Target, the Mll9516 protein from Mesorhizobium: MTMLFLAFSMGPDRYLIDVHQIEEVLPYIDVKVLPGAPTGVLGLVSYNGIPIPLIDVTLLALGRPSERLLSTRIVVTRYPAHDGEQRLLGLIAERVTDTLERDPAEFAPFGLEPGTPPYLGPVASDGSEIIQWVKVEALLSEEIRTALLRQAAMGDQ

Starting design, a 77-residue helical minibinder: MSKLEEAMEKIRERFRENGVKRVYRVVFLIRLDRIAEEFDGDEDELVEEIMEFAERFLERYLAGEMDLEEFLEFLRQ

The site is built mainly from target strands and their adjoining loops. One stretch runs from target V19 to I29 and includes the acidic E24 and the nonpolar V25, L26 and P27. Another runs from target R95 to E101, and target L4, L6, L70, S71 and R73 also contribute. The binder meets this surface with helices 1, 2 and 4. All structures and outcomes here, including every effect on binding, are computed predictions rather than measurements. Each variant is made from, and compared with, the best design so far, called the template.

The first variant is V26I, in helix 2, where the valine rests against target I22. The modelled interaction gets much weaker, and the binder can no longer be placed reliably on the target. Isoleucine adds only one methylene group, so the position may have very little spare room.

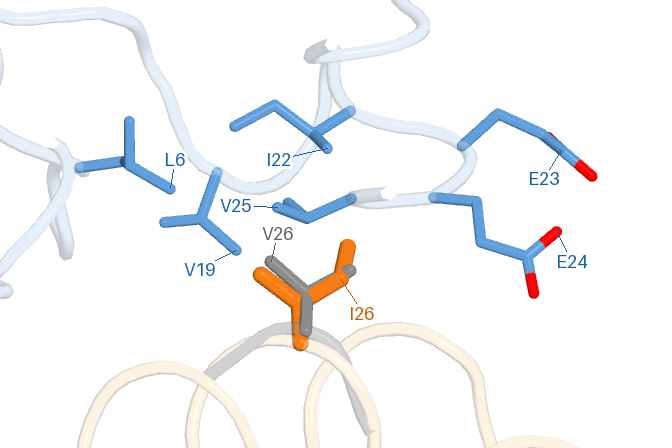
V26I beside target V19, I22 and E24, with the old side chain in gray, the new one in orange and target residues in blue. Each close-up shows one of several predicted models, with close polar atoms joined by dashes; the description keeps to bonds found in a majority of the models.

E9S+A36Y changes a helix 1 glutamate lying against target P27 and a helix 2 alanine that grazes target L70. The pair comes out behind in the prediction. No dependable bound arrangement emerges, so crowding by the tyrosine cannot be told apart from a loss of packing at position 9.

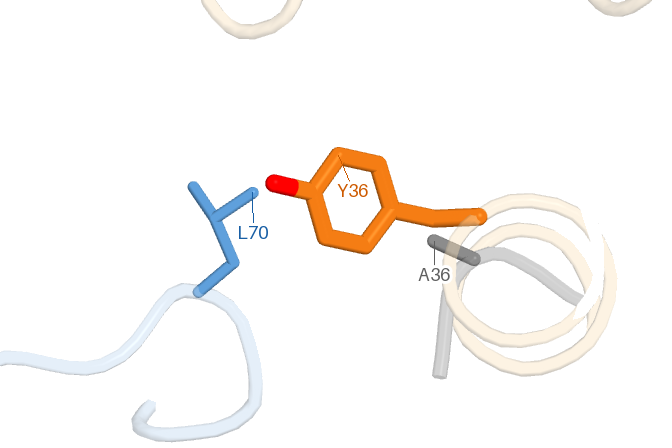
The A36Y replacement and target L70.

V27I+I30N alters neighboring turns of helix 2. Binder V27 touches target T99, while I30 lies across target L6 and V96 through T99. This variant underperforms in silico, and its position on the target is uncertain. Asparagine may be too polar for a partly nonpolar patch, or the larger residue at 27 may fit poorly.

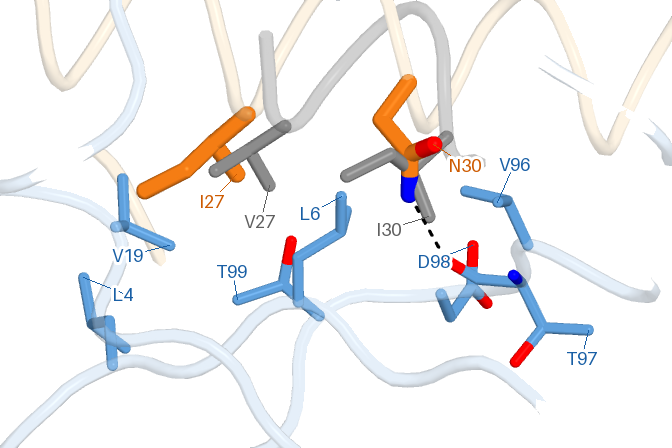
V27I and I30N with target L6, V19 and V96 through T99.

I30T changes only the isoleucine that covers target L6 and V96 through T99. It is predicted to boost binding and becomes the template. Threonine retains the contacts with target V96 through T99 but loses the one with L6, and binder M8, E9 and L72 also lose some packing. Threonine keeps the beta-branched shape of isoleucine while being smaller and more polar, which plausibly suits a strand presenting target T97, D98 and T99.

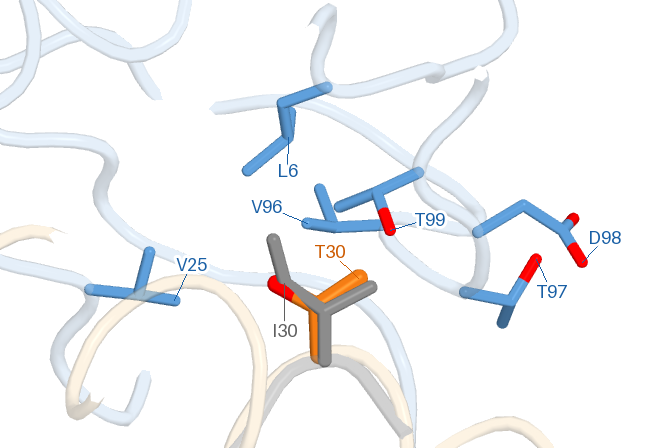
I30T with target L6, V25 and V96 through T99.

In E9D+R76L, the glutamate being replaced now only brushes target P27, whereas the helix 4 arginine forms a salt bridge with target E101. The variant is inferior by the score. D9 stays marginal, and L76 makes no lasting contact with the target. Loss of the salt bridge is the most visible explanation, although it is not tested alone.

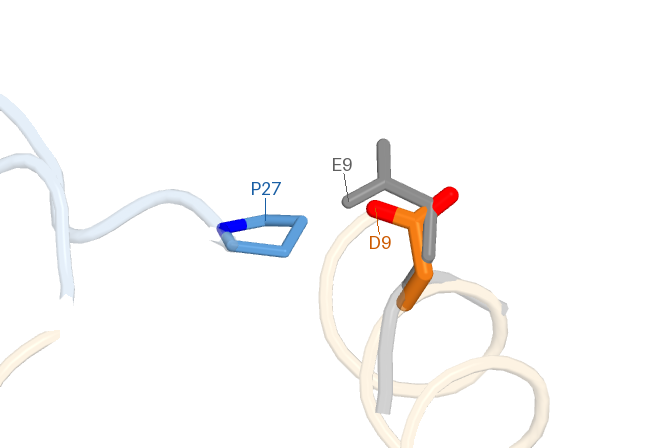
The E9D replacement and target P27.

E5D+M8F replaces two helix 1 residues that have little contact in the template, E5 skimming target L70 and M8 skimming target R73. The modelled interaction gets stronger, and both replacements are carried forward with I30T. D5 lies against target P27 and forms a salt bridge with target R73, while F8 packs against target V25, L26, P27 and R73. Binder E9 also regains its contact with target P27. An aromatic ring can cover nonpolar surface and lie along an arginine, and a nearby carboxylate can balance that arginine's charge, so either replacement or both may contribute.

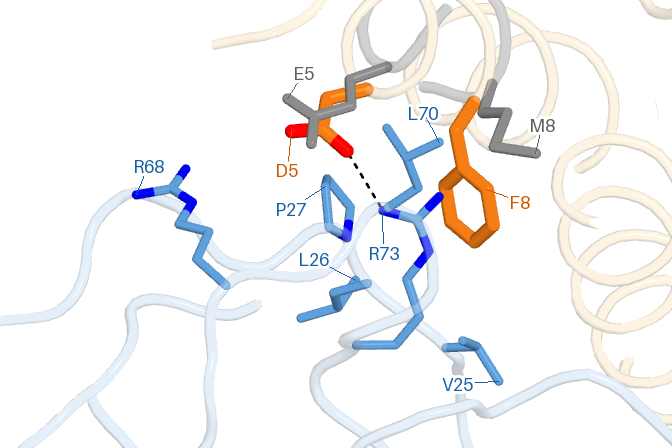
E5D and M8F with target V25, L26, P27, L70 and R73.

F8Q exchanges the ring that contacts target V25, L26, P27 and R73 for a polar amide. The replacement is predicted to diminish binding sharply. Q8 forms a hydrogen bond with target R73, but the ring's packing is gone, as is the salt bridge from binder D5. A few new contacts elsewhere do not compensate, which suggests that covering this patch matters more than adding a hydrogen bond.

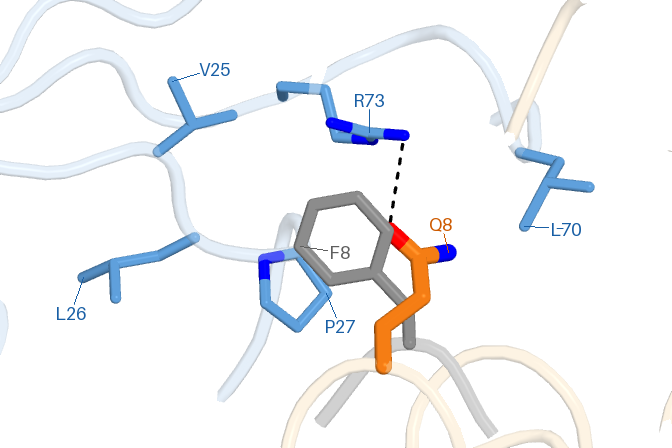
F8Q with target V25, L26, P27 and R73.

F8L+R22K replaces the same ring together with a helix 2 arginine. Binder R22 donates a hydrogen bond to the backbone of target I22, leans on target E23 and sits near the like-charged target R78. The variant comes out far behind in the prediction and yields no trustworthy model of the complex. Leucine lacks the broad face of phenylalanine, and lysine has fewer hydrogen-bonding options than arginine; either difference could matter.

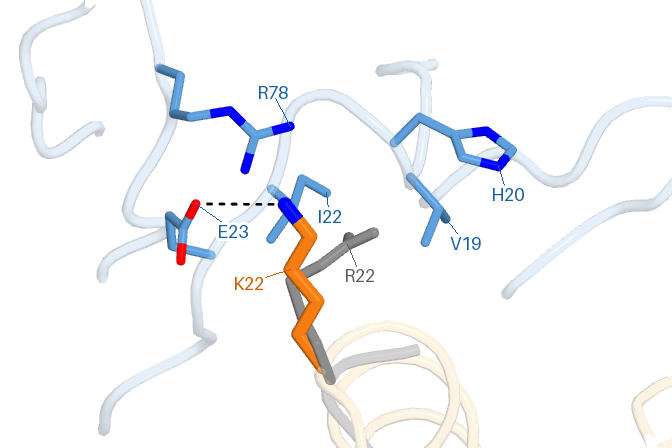
R22K with target I22, E23 and R78.

D33S+L72F spans two helices. In helix 2, D33 touches target S71 and T97 and forms a salt bridge with target R73; in helix 4, L72 touches target L4 and E101. The pair outperforms the template in silico, and both replacements are kept. S33 stays against target S71 and forms hydrogen bonds with target R73 and the backbone of target V96, while F72 has the same partners as the leucine. The small hydroxyl may fit closer to the target backbone, with binder D5 still pairing with the arginine, and the larger ring may fill its patch better. Their separate contributions are unknown.

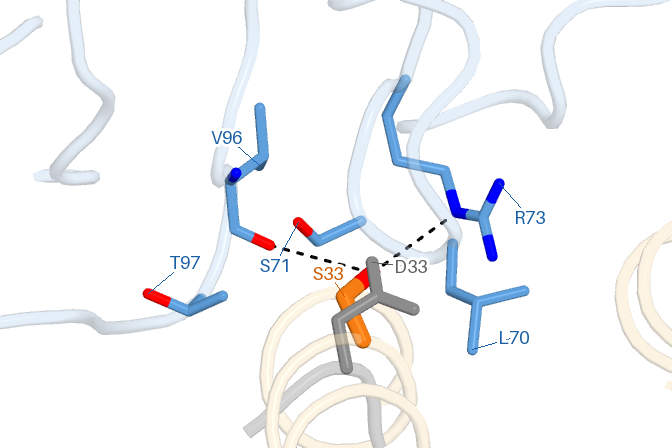
D33S with target S71, R73, V96 and T97.

R16Y+R25H replaces two arginines, in helices 1 and 2, that each form a salt bridge with target E24. The modelled interaction gets weaker. Y16 has no stable partner, H25 hardly reaches target E24, and the bridge between binder D5 and target R73 also disappears. Removing two positive charges from around the glutamate probably accounts for some of the loss.

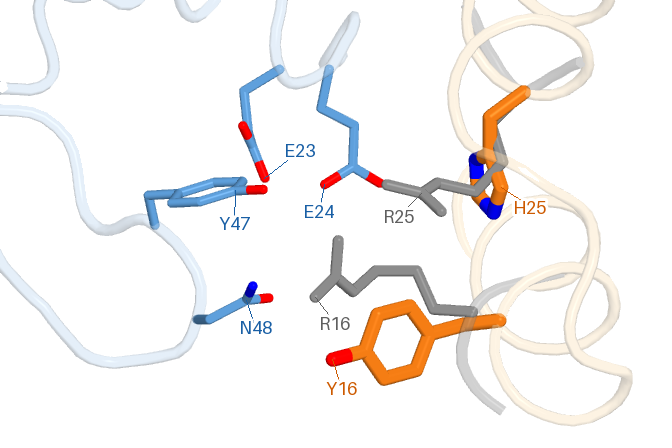
R16Y and R25H with target E23, E24, Y47 and N48.

E49K+E52D falls in helix 3, where neither glutamate has a persistent contact with the target. The prediction is essentially unchanged, and the template stays as it is. The new residues do not engage the target either, which is probably why even a charge reversal is tolerated.

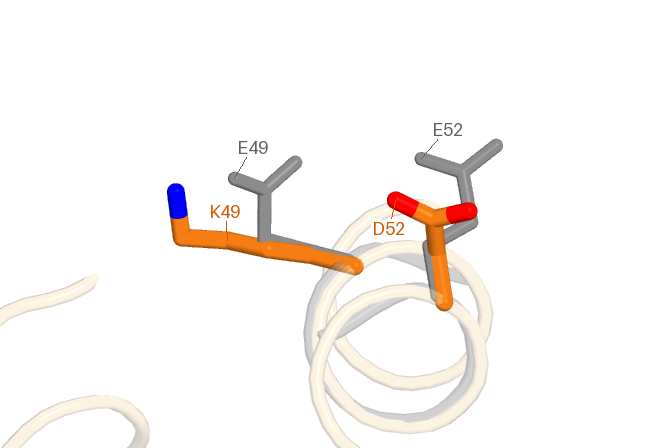
E49K and E52D, with no target residue near enough to be drawn.

R25F+R34K changes the arginine at 25, paired with target E24, and another helix 2 arginine that rests on target T97 and pairs with target D98. This variant is far inferior by the score. K34 preserves both contacts, but F25 scarcely meets target E24. Farther away, binder M1 and D5 lose contact with target I29, and D5 loses its salt bridge. The start of the binder may have shifted, though the contacts do not show which replacement is responsible.

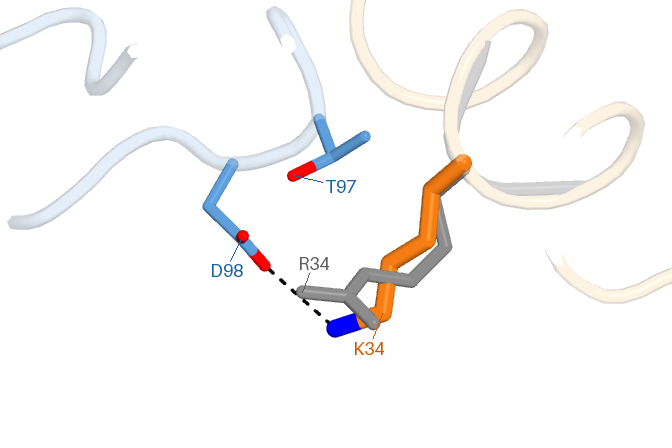
R34K with target T97 and D98.

R12D reverses the charge of a helix 1 residue that lies against target E24 and L26 and forms a salt bridge with the former. It is predicted to diminish binding. D12 places a negative charge beside target E24, and binder R25 loses its own bridge to that glutamate. Repulsion and the loss of the long side chain's packing are the likely causes.

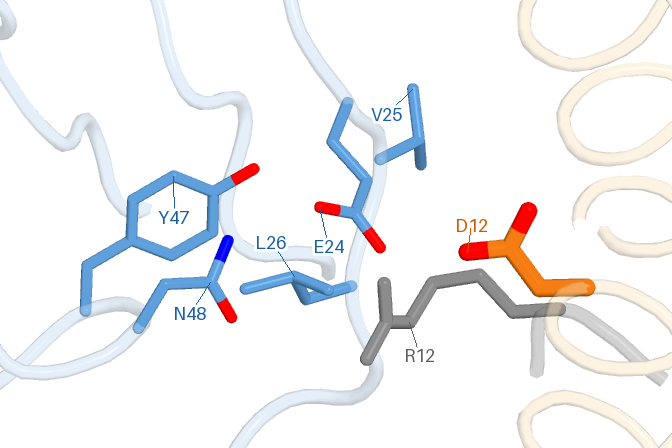
R12D with target E24, L26, Y47 and N48.

E9L+R25M replaces the glutamate against target P27 and, again, the arginine at 25 that pairs with target E24. The variant comes out about level in the prediction and is not adopted. L9 still touches target P27, M25 makes only glancing contact with target E24, and binder A36 gains packing against target L70 while a few other contacts lapse. The salt bridge from position 25 thus appears dispensable when binder R12 and R16 remain, unless the leucine offsets its loss.

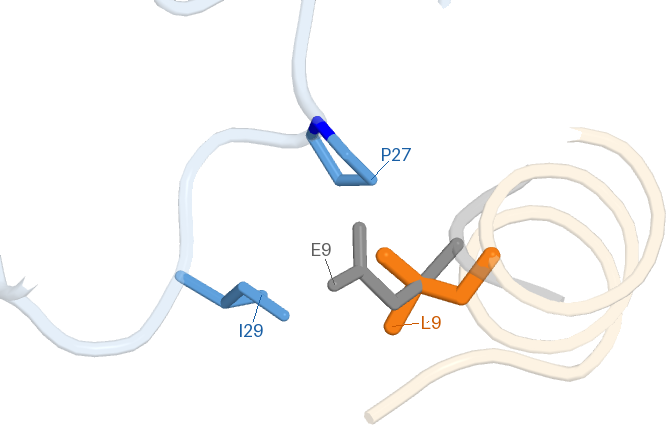
E9L with target P27 and I29.

T30L+S33Y enlarges two helix 2 residues. T30 contacts target L6 and V96 through T99 in the current template, and S33 touches target S71 and forms hydrogen bonds with target R73 and V96. The variant underperforms by a wide margin in silico. L30 keeps only target L6 and V96. Y33 gives up the serine's hydrogen bonds, bonding instead to the backbone of target V25 and lying against target V25, P27 and R73. Binder F8 already uses that patch, so the added bulk may crowd it while lifting position 30 away from target T97 through T99.

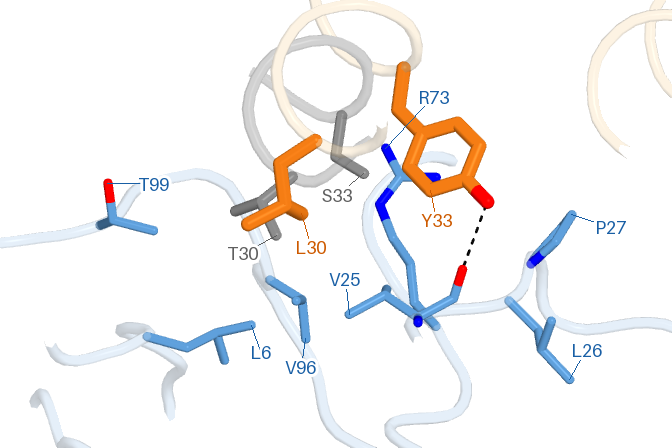
T30L and S33Y with target L6, V25, P27, R73 and V96.

T30M+A36W replaces that same threonine on the target strand and the alanine at the edge of target L70. The modelled interaction gets much weaker. M30 still contacts target V96 through T99, though not L6, and W36 gains packing against target L70 and R73. The contacts alone do not explain so large a drop. Strain from oversized side chains is one possibility, consistent with the earlier variants containing L30 or Y36.

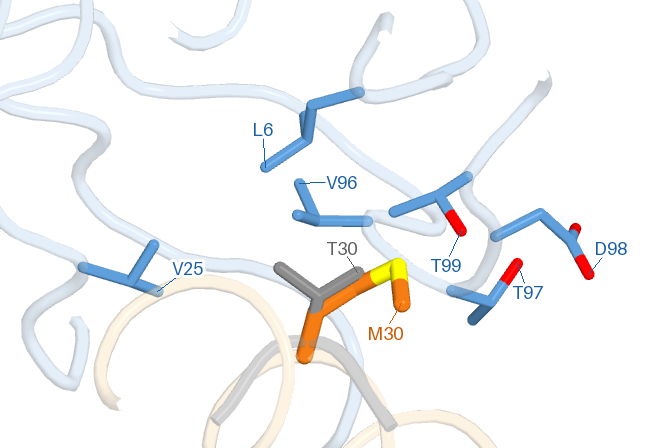
T30M with target L6, V25 and V96 through T99.

F8K+F72A removes two aromatic rings, one against target V25, L26, P27 and R73 and the other against target L4 and E101. The pair comes out far behind in the prediction. K8 brings a positive charge close to target R73, and A72 no longer holds any target contact. Lost packing and repulsion probably combine. Since F8Q alone also causes a large drop, this result does not establish how much F72 contributes.

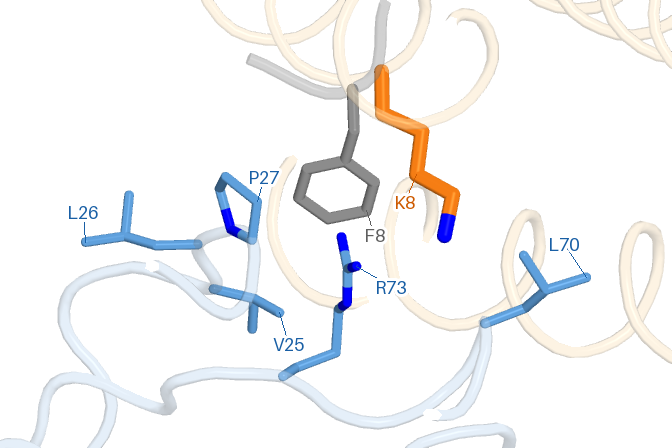
F8K with target V25, L26, P27 and R73.

The best design overall is E5D+M8F+I30T+D33S+L72F. It is far superior to the starting design by the score, and its interface is predicted with confidence.

Final sequence: MSKLDEAFEKIRERFRENGVKRVYRVVFLTRLSRIAEEFDGDEDELVEEIMEFAERFLERYLAGEMDLEEFFEFLRQ

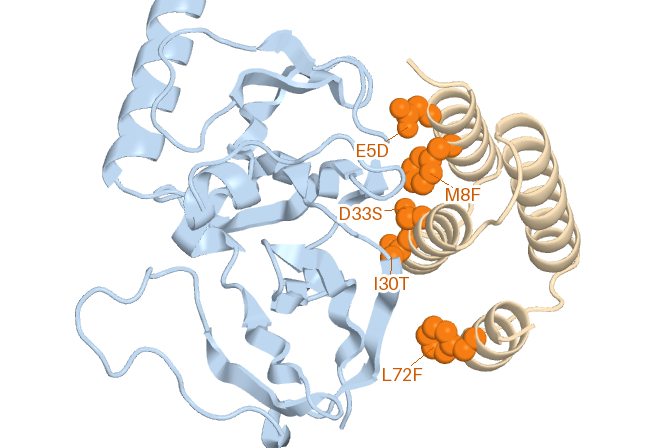
The final complex, with the target in pale blue, the binder in pale orange and side chains that differ from the start as orange spheres.

For this target, the predictions favor a phenylalanine at binder position 8, covering target V25 through P27 and R73, accompanied by an aspartate at 5 that pairs with the arginine. They also favor positive charge around target E24. The evidence is clearest for binder R12, less direct for R16, and weakest for R25.

Along helix 2, the predictions favor compact side chains: valine at 26 against target V19 and I22, threonine at 30 over target V96 through T99, and serine at 33 within hydrogen-bonding reach of target R73 and the V96 backbone. The serine's gain is seen only together with phenylalanine at 72, which covers target L4 and E101. Binder R22 and R34 supply polar contacts to the target I22 backbone and D98, respectively, though neither is tested alone. The changes to avoid, by these predictions, are a polar or positive residue at 8, an acid at 12, extra bulk at 26 and, judging from paired replacements, large side chains at 30, 33 and 36.